# Designing a minibinder against a TPM domain-containing protein

The target was a TPM domain-containing protein from Bacteroidota.

Target sequence: MAEKLFSKADRDIIIGAIRNAEKKTSGEIQVHIENHCKGDVLDRAAEVFEKLKMHKTAQRNAVLFYLAVLDHKFAILGDAGINQVVPKDFWENIKEEMLVHFKTKAYTEGLRIGIEMSGKQLQQHFPYDHEGDINELPDEISFE

Starting binder sequence: MYEYEVSEEEYKLLDKIAKFGVYFVDYENGLFLEIYKEDDGWHVYFYAYSDEDEDEDLTEEEIEKEIKRFKKALKKILKRLEK

Every structure and effect described here came from a computed prediction of the interface, not from measurement.

## 1. V25Q, Y27H and E28L

With V25Q, Y27H and E28L, predicted binding weakened. Binder V25, in the first strand, had made a backbone hydrogen bond with target F74. In the following loop, Y27 had rested against target H72, K73, F74, L99 and F102, and E28 had hydrogen-bonded to target H72.

The mutant could not be placed reliably, so its contacts were unknown. Greater polarity beside a largely hydrophobic patch may have hurt, but no substitution was isolated. The starting design remained the reference, the best design so far.

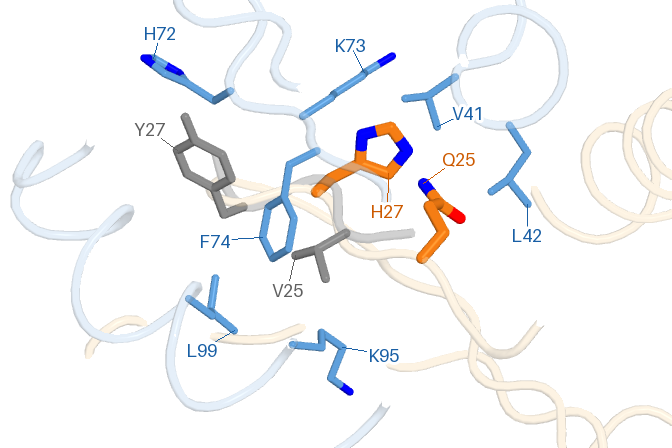
Y27H and V25Q laid onto the earlier pose near target H72, F74 and L99, with old side chains gray, new ones orange and target residues blue. The close-ups each come from a single predicted structure, whose polar contacts are dashed; only those that persist from model to model count as bonds in the text.

## 2. L81R

Introducing L81R improved predicted binding. Leucine at this second-helix position had made no consistent target contact, whereas arginine formed a salt bridge with target E50. Positive charge near this acidic residue probably helped, even though binder K19 now lay near the like-charged target R60. The mutant became the reference.

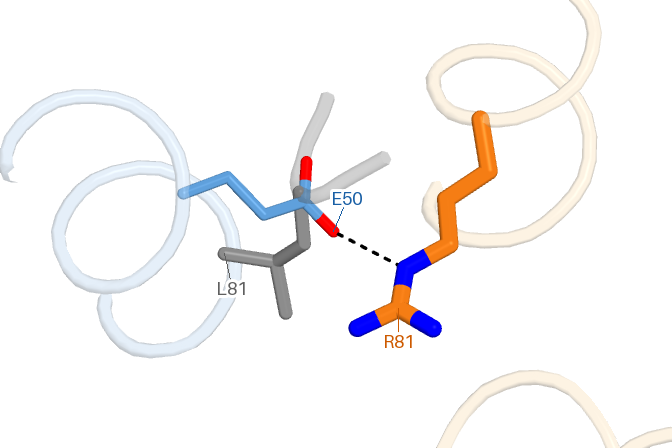
L81R beside target E50, with the old binder laid onto the new pose.

## 3. D51N

The predicted affinity of the D51N mutant came out about even with the reference. This binder loop residue lost its salt bridge to target K103, and binder K19 no longer sat near target R60. The bridge appeared dispensable, and the substitution was not kept.

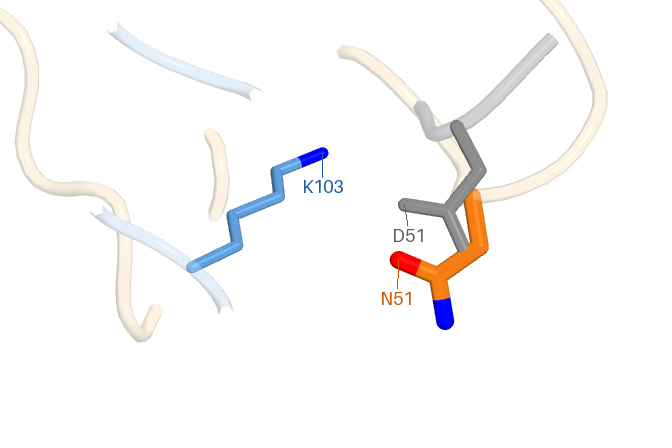
D51N beside target K103.

## 4. V22E, Y23V and Y27W

V22E, Y23V and Y27W left the design a stronger predicted binder. In the binder's first strand, E22 kept contact with target L77 but lost L42. Binder V23 retained the backbone bond to target I76 and contact with K95, giving up W91 and E92.

In the binder loop, W27 preserved the tyrosine's contacts and also reached target L67. The larger ring may have filled this hydrophobic patch better, although its share of the gain could not be separated. All three substitutions were carried forward.

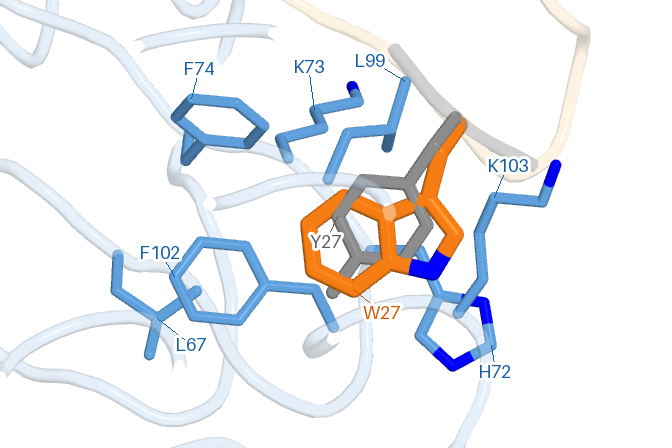
Y27W among target L67, H72, F74, L99 and F102.

## 5. K19L

For K19L, the computed effect on binding was favorable. The loop lysine had touched target A80 and made a backbone hydrogen bond to N83, but lay near the positive R60. Leucine instead settled against target A46 and F49, plausibly exchanging repulsion for hydrophobic packing. Binder F20 gained a backbone bond to target G78 and contact with V86.

This mutant became the reference. Its modelled strand pairing had shifted by one residue, with binder E22 and F24 now bonded to target I76 and F74.

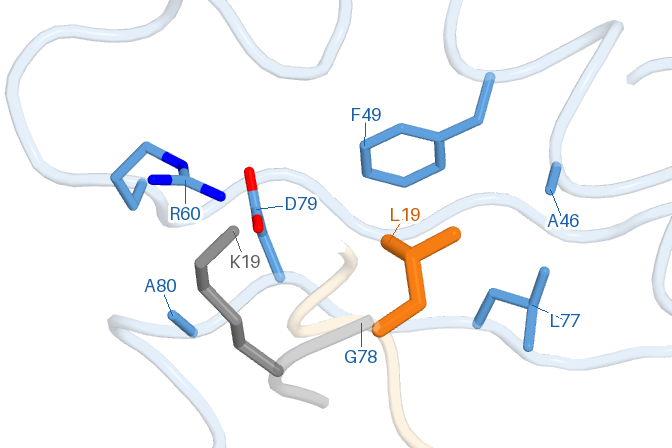
K19L near target A46, F49, R60 and A80.

## 6. F70V and I77F

With F70V and I77F, predicted binding weakened sharply. Both second-helix positions had contacted target L42. Binder V70 no longer did, while F77 kept target L42 and A46 but lost D43. Binder I35 also lost target L42, and binder A73 lost target D43.

Shrinking one side chain while enlarging another probably disturbed the fit around target L42, and new polar contacts with target N83 and K88 did not compensate. Neither substitution was kept.

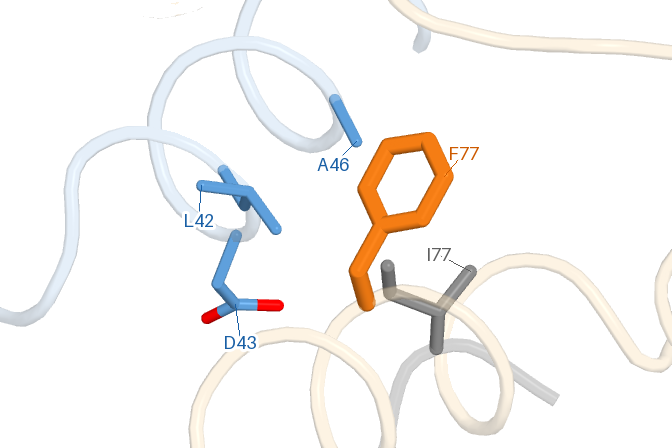
I77F near target L42, D43 and A46, with the old binder laid onto the new pose.

## 7. A73S

Introducing A73S produced essentially no shift in predicted binding. Alanine in the second helix had nestled against target D40, L42 and D43. Serine, also small, kept the latter two contacts and hydrogen-bonded to D40. That bond may only have repaid the cost of taking a hydroxyl out of water. The reference stood.

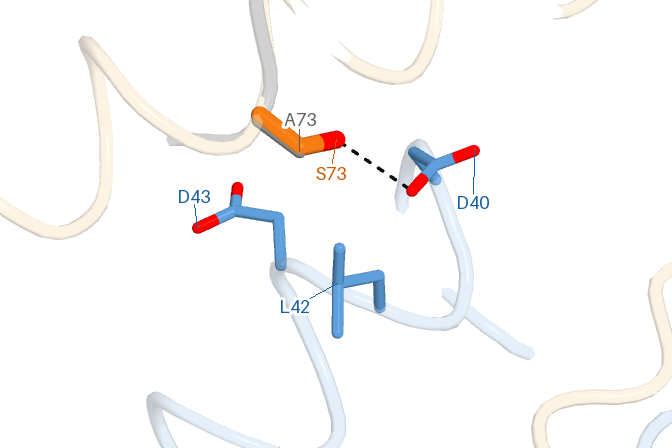
A73S beside target D40, L42 and D43.

## 8. V23I, F24R and F70R

The predicted affinity of the mutant carrying V23I, F24R and F70R came out far behind the reference. Binder V23 had touched target V41, binder F24 had lain against target F74 and K95, and binder F70 had met target L42.

No reliable arrangement emerged for the mutant. Arginines facing hydrophobic residues and a lysine were a plausible cause, but individual blame could not be assigned. The mutant was discarded.

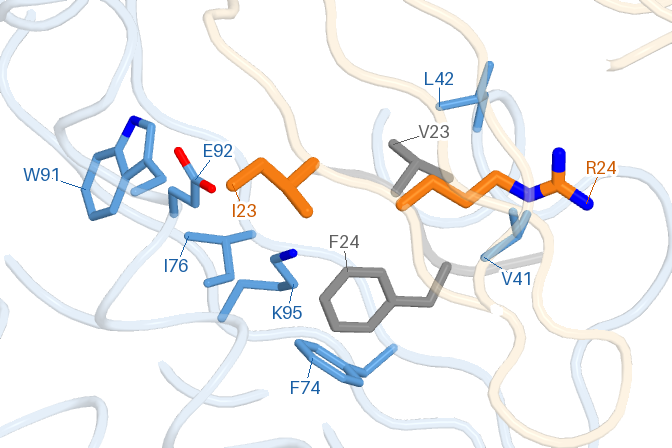
V23I and F24R near target V41, L42, F74 and K95.

## 9. F20N

F20N left the design an about equally good binder in the prediction. This first-strand phenylalanine had covered target G78, D79, I82, N83 and V86. Asparagine retained the backbone pairing with G78 and contact with N83, adding hydrogen bonds to the target backbone at G78 and D79. Polar bonding apparently stood in for lost packing. The reference kept F20.

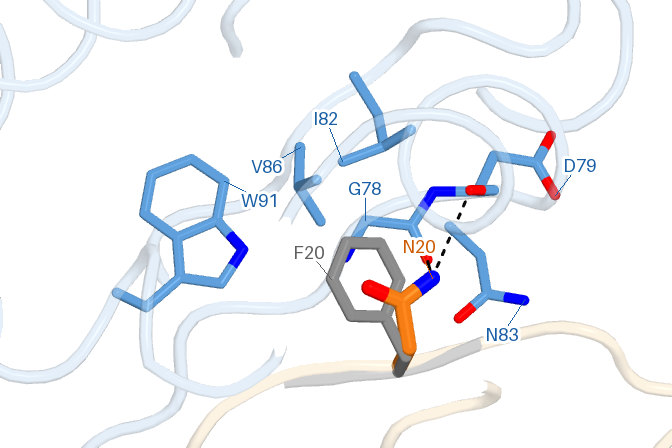
F20N among target G78, D79, I82, N83 and V86.

## 10. F20A, I35T and R80M

For F20A, I35T and R80M together, the computed effect on binding was strongly unfavorable. Binder A20 touched only target N83 and lost the backbone bond to G78. In the binder's second strand, T35 lost target L42. In its second helix, M80 still met target E47 but gave up salt bridges to D43 and E50 and a hydrogen bond to the D43 backbone. Any of these losses could have mattered, and the mutant was dropped.

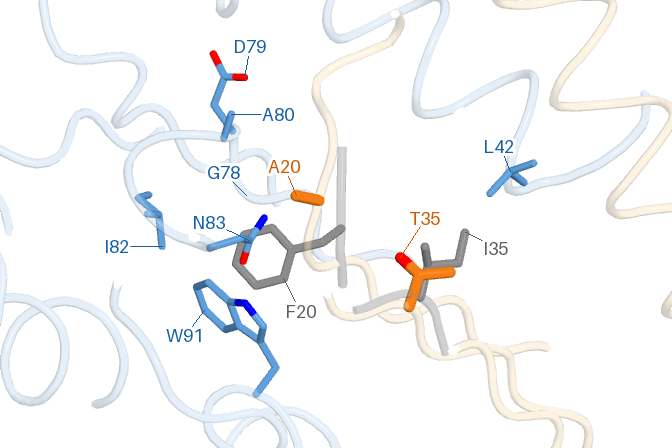
F20A and I35T near target L42, G78 and N83.

## 11. L19F, Y49I and K76R

With L19F, Y49I and K76R, predicted binding held steady. Binder F19 kept target A46 and F49 and added D79. Third-strand I49 lost a marginal contact with target E96, while second-helix R76 gained a salt bridge to target D43.

Elsewhere, binder D53 replaced D51 as the partner of target K103, and binder F20 lost target V86. The changes brought no net benefit and were not kept.

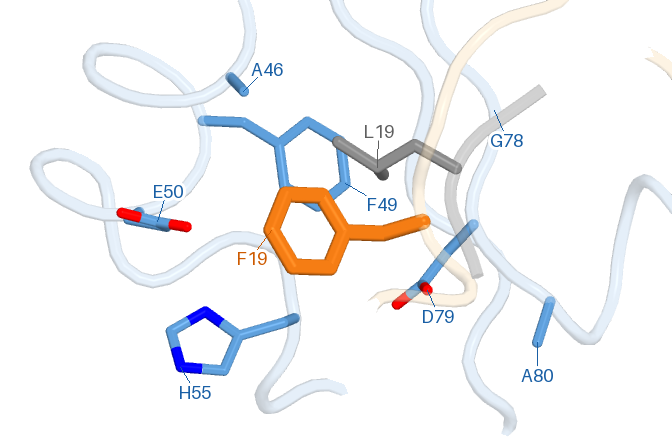
L19F near target A46, F49 and D79.

## 12. E22F, F32I and D51P

Introducing E22F, F32I and D51P gave no clear shift in predicted binding. Binder E22 had paired with the target I76 backbone, touched W91 and formed a salt bridge with K95; phenylalanine instead lay against target L77. Second-strand I32 lost target L99, loop P51 lost the bridge to target K103, and binder F20 lost target V86. The contacts did not explain why these losses were tolerated. The reference was unchanged.

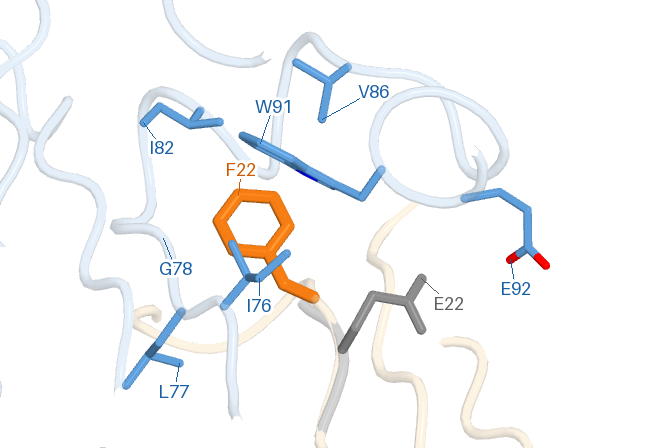
E22F near target I76, L77 and W91.

## 13. A18G, L19F and D26N

The modelled affinity of the mutant with A18G, L19F and D26N came out roughly level with the reference. In the binder loop, G18 gained a backbone bond to target A80, and F19 met target A46 and L77 rather than A46 and F49. First-strand position 26 stayed at the fringe of the interface, and binder F32 lost target L99. Gains and losses may have cancelled, and nothing was carried forward.

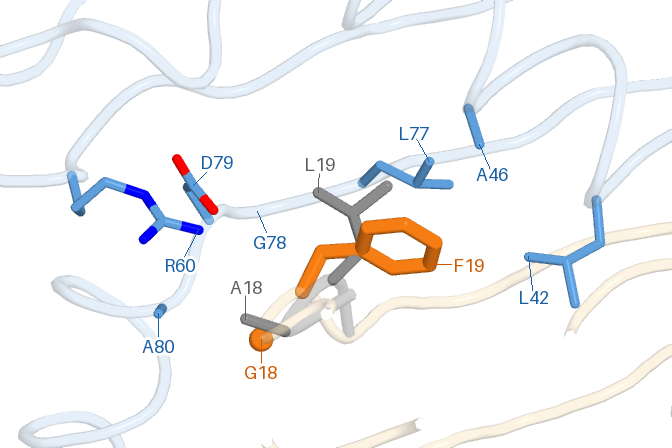
L19F and A18G near target A46, L77 and A80.

## 14. R81K

R81K left the design a comparable predicted binder. Lysine only grazed target E50, losing the salt bridge but also arginine's closeness to the positive target R60. Binder L19 gained target D79, while binder A73 lost target D43. Since both basic residues did similarly, positive charge may have mattered more than a particular bridge. The reference kept R81.

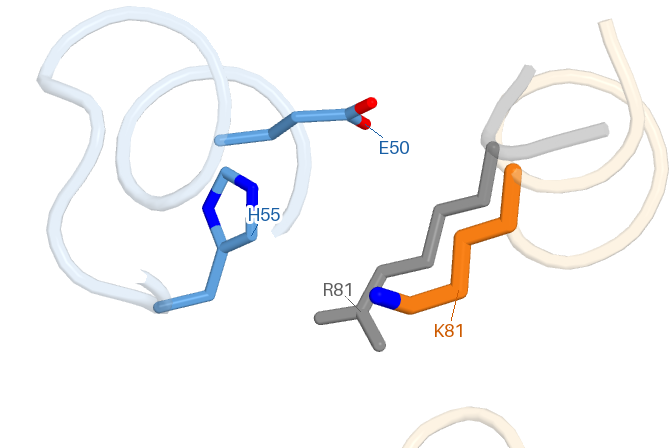
R81K near target E50 and H55.

## 15. Y49I

For Y49I alone, the computed effect on binding was neutral. The third-strand tyrosine had only brushed target E96, and isoleucine made no lasting contact, so there was probably little to lose. The salt bridge from binder R69 to target D40 also disappeared without evident cost. The substitution was not kept.

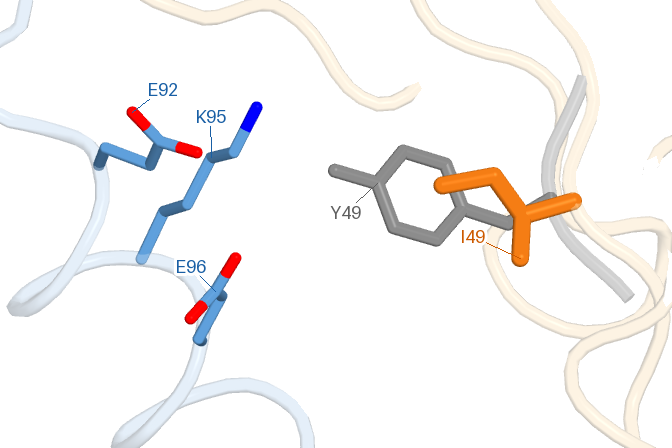
Y49I near target E92, K95 and E96.

## 16. G21Y

With G21Y, expected binding stayed about the same. The first-strand glycine had scarcely reached target I76 and W91, whereas tyrosine lay against target L42 and L77. Binder L19 and Y49 gained contacts with target D79 and K103, respectively, but binder F20 and A73 lost target V86 and D43. The added bulk seemed to redistribute packing rather than improve it, and the reference stood.

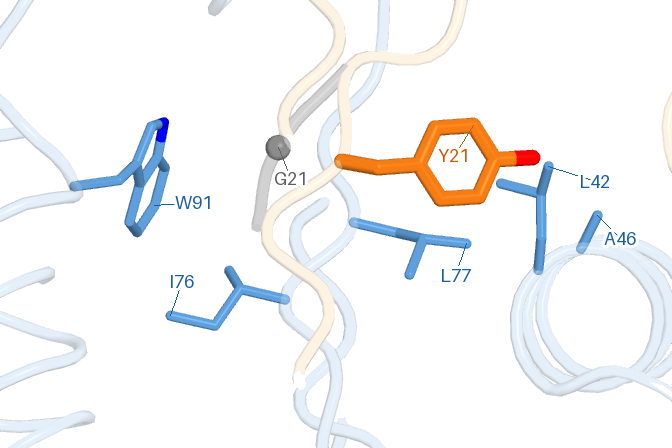
G21Y among target L42, I76, L77 and W91.

## 17. F24N and D26N

Introducing F24N and D26N improved predicted binding. In the binder's first strand, N24 kept its backbone bond and packing with target F74 but lost K95, while N26 remained peripheral, near target H72. Binder V23 gained target L42 and A75, and binder F32 gained target F74. Salt bridges from binder E34 to target K95 and binder R69 to target D40 were lost.

A smaller residue at position 24 may have let its neighbors settle closer, though neither substitution was tested alone. Both were kept.

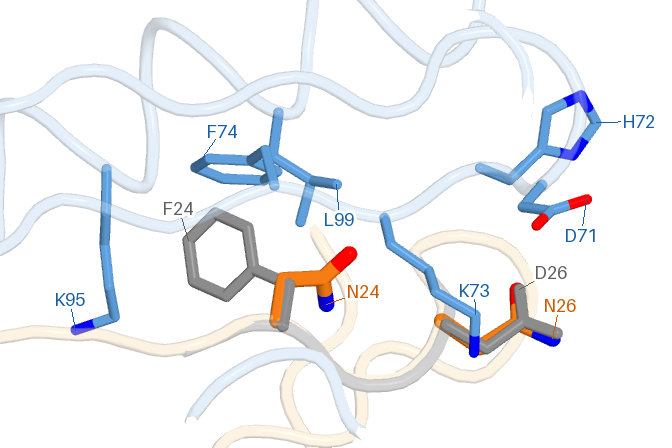
F24N and D26N near target H72, F74 and K95.

## What the predictions favored

Mutant 17 was the best design overall, with predicted binding far better than at the start. It carried K19L, V22E, Y23V, F24N, D26N, Y27W and L81R.

Final binder sequence: MYEYEVSEEEYKLLDKIALFGEVNVNWENGLFLEIYKEDDGWHVYFYAYSDEDEDEDLTEEEIEKEIKRFKKALKKILKRREK

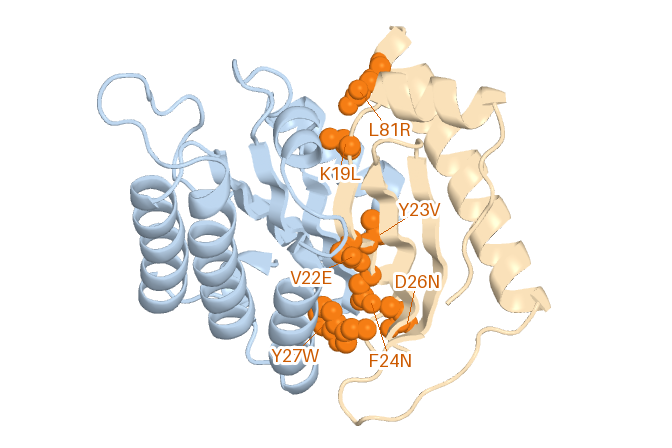
The final complex, with the target pale blue, the binder pale orange and side chains that differ from the start as orange spheres.

The predictions favored a binder strand paired through its backbone at positions 20, 22 and 24 with target G78, I76 and F74. Polar side chains were acceptable at all three. At one end, a hydrophobic residue at binder position 19 suited target A46 and F49 better than a lysine near target R60. At the other, the best designs placed a large aromatic, W27, against target L67, F74, L99 and F102.

Binder V23, L33, I35, F70 and I77 formed a hydrophobic cluster around target L42, with a small residue at position 73. Basic residues at binder positions 76, 80 and 81 complemented target D43 and E50. Binder positions 49 and 51 tolerated the changes tried.

The combinations to avoid were those that reshaped or added polarity to the cluster around target L42, stripped contacts from binder positions 20 and 80, or made positions 25 and 27 more polar. Each of these predicted penalties came from several substitutions at once, so none could be pinned on a single residue.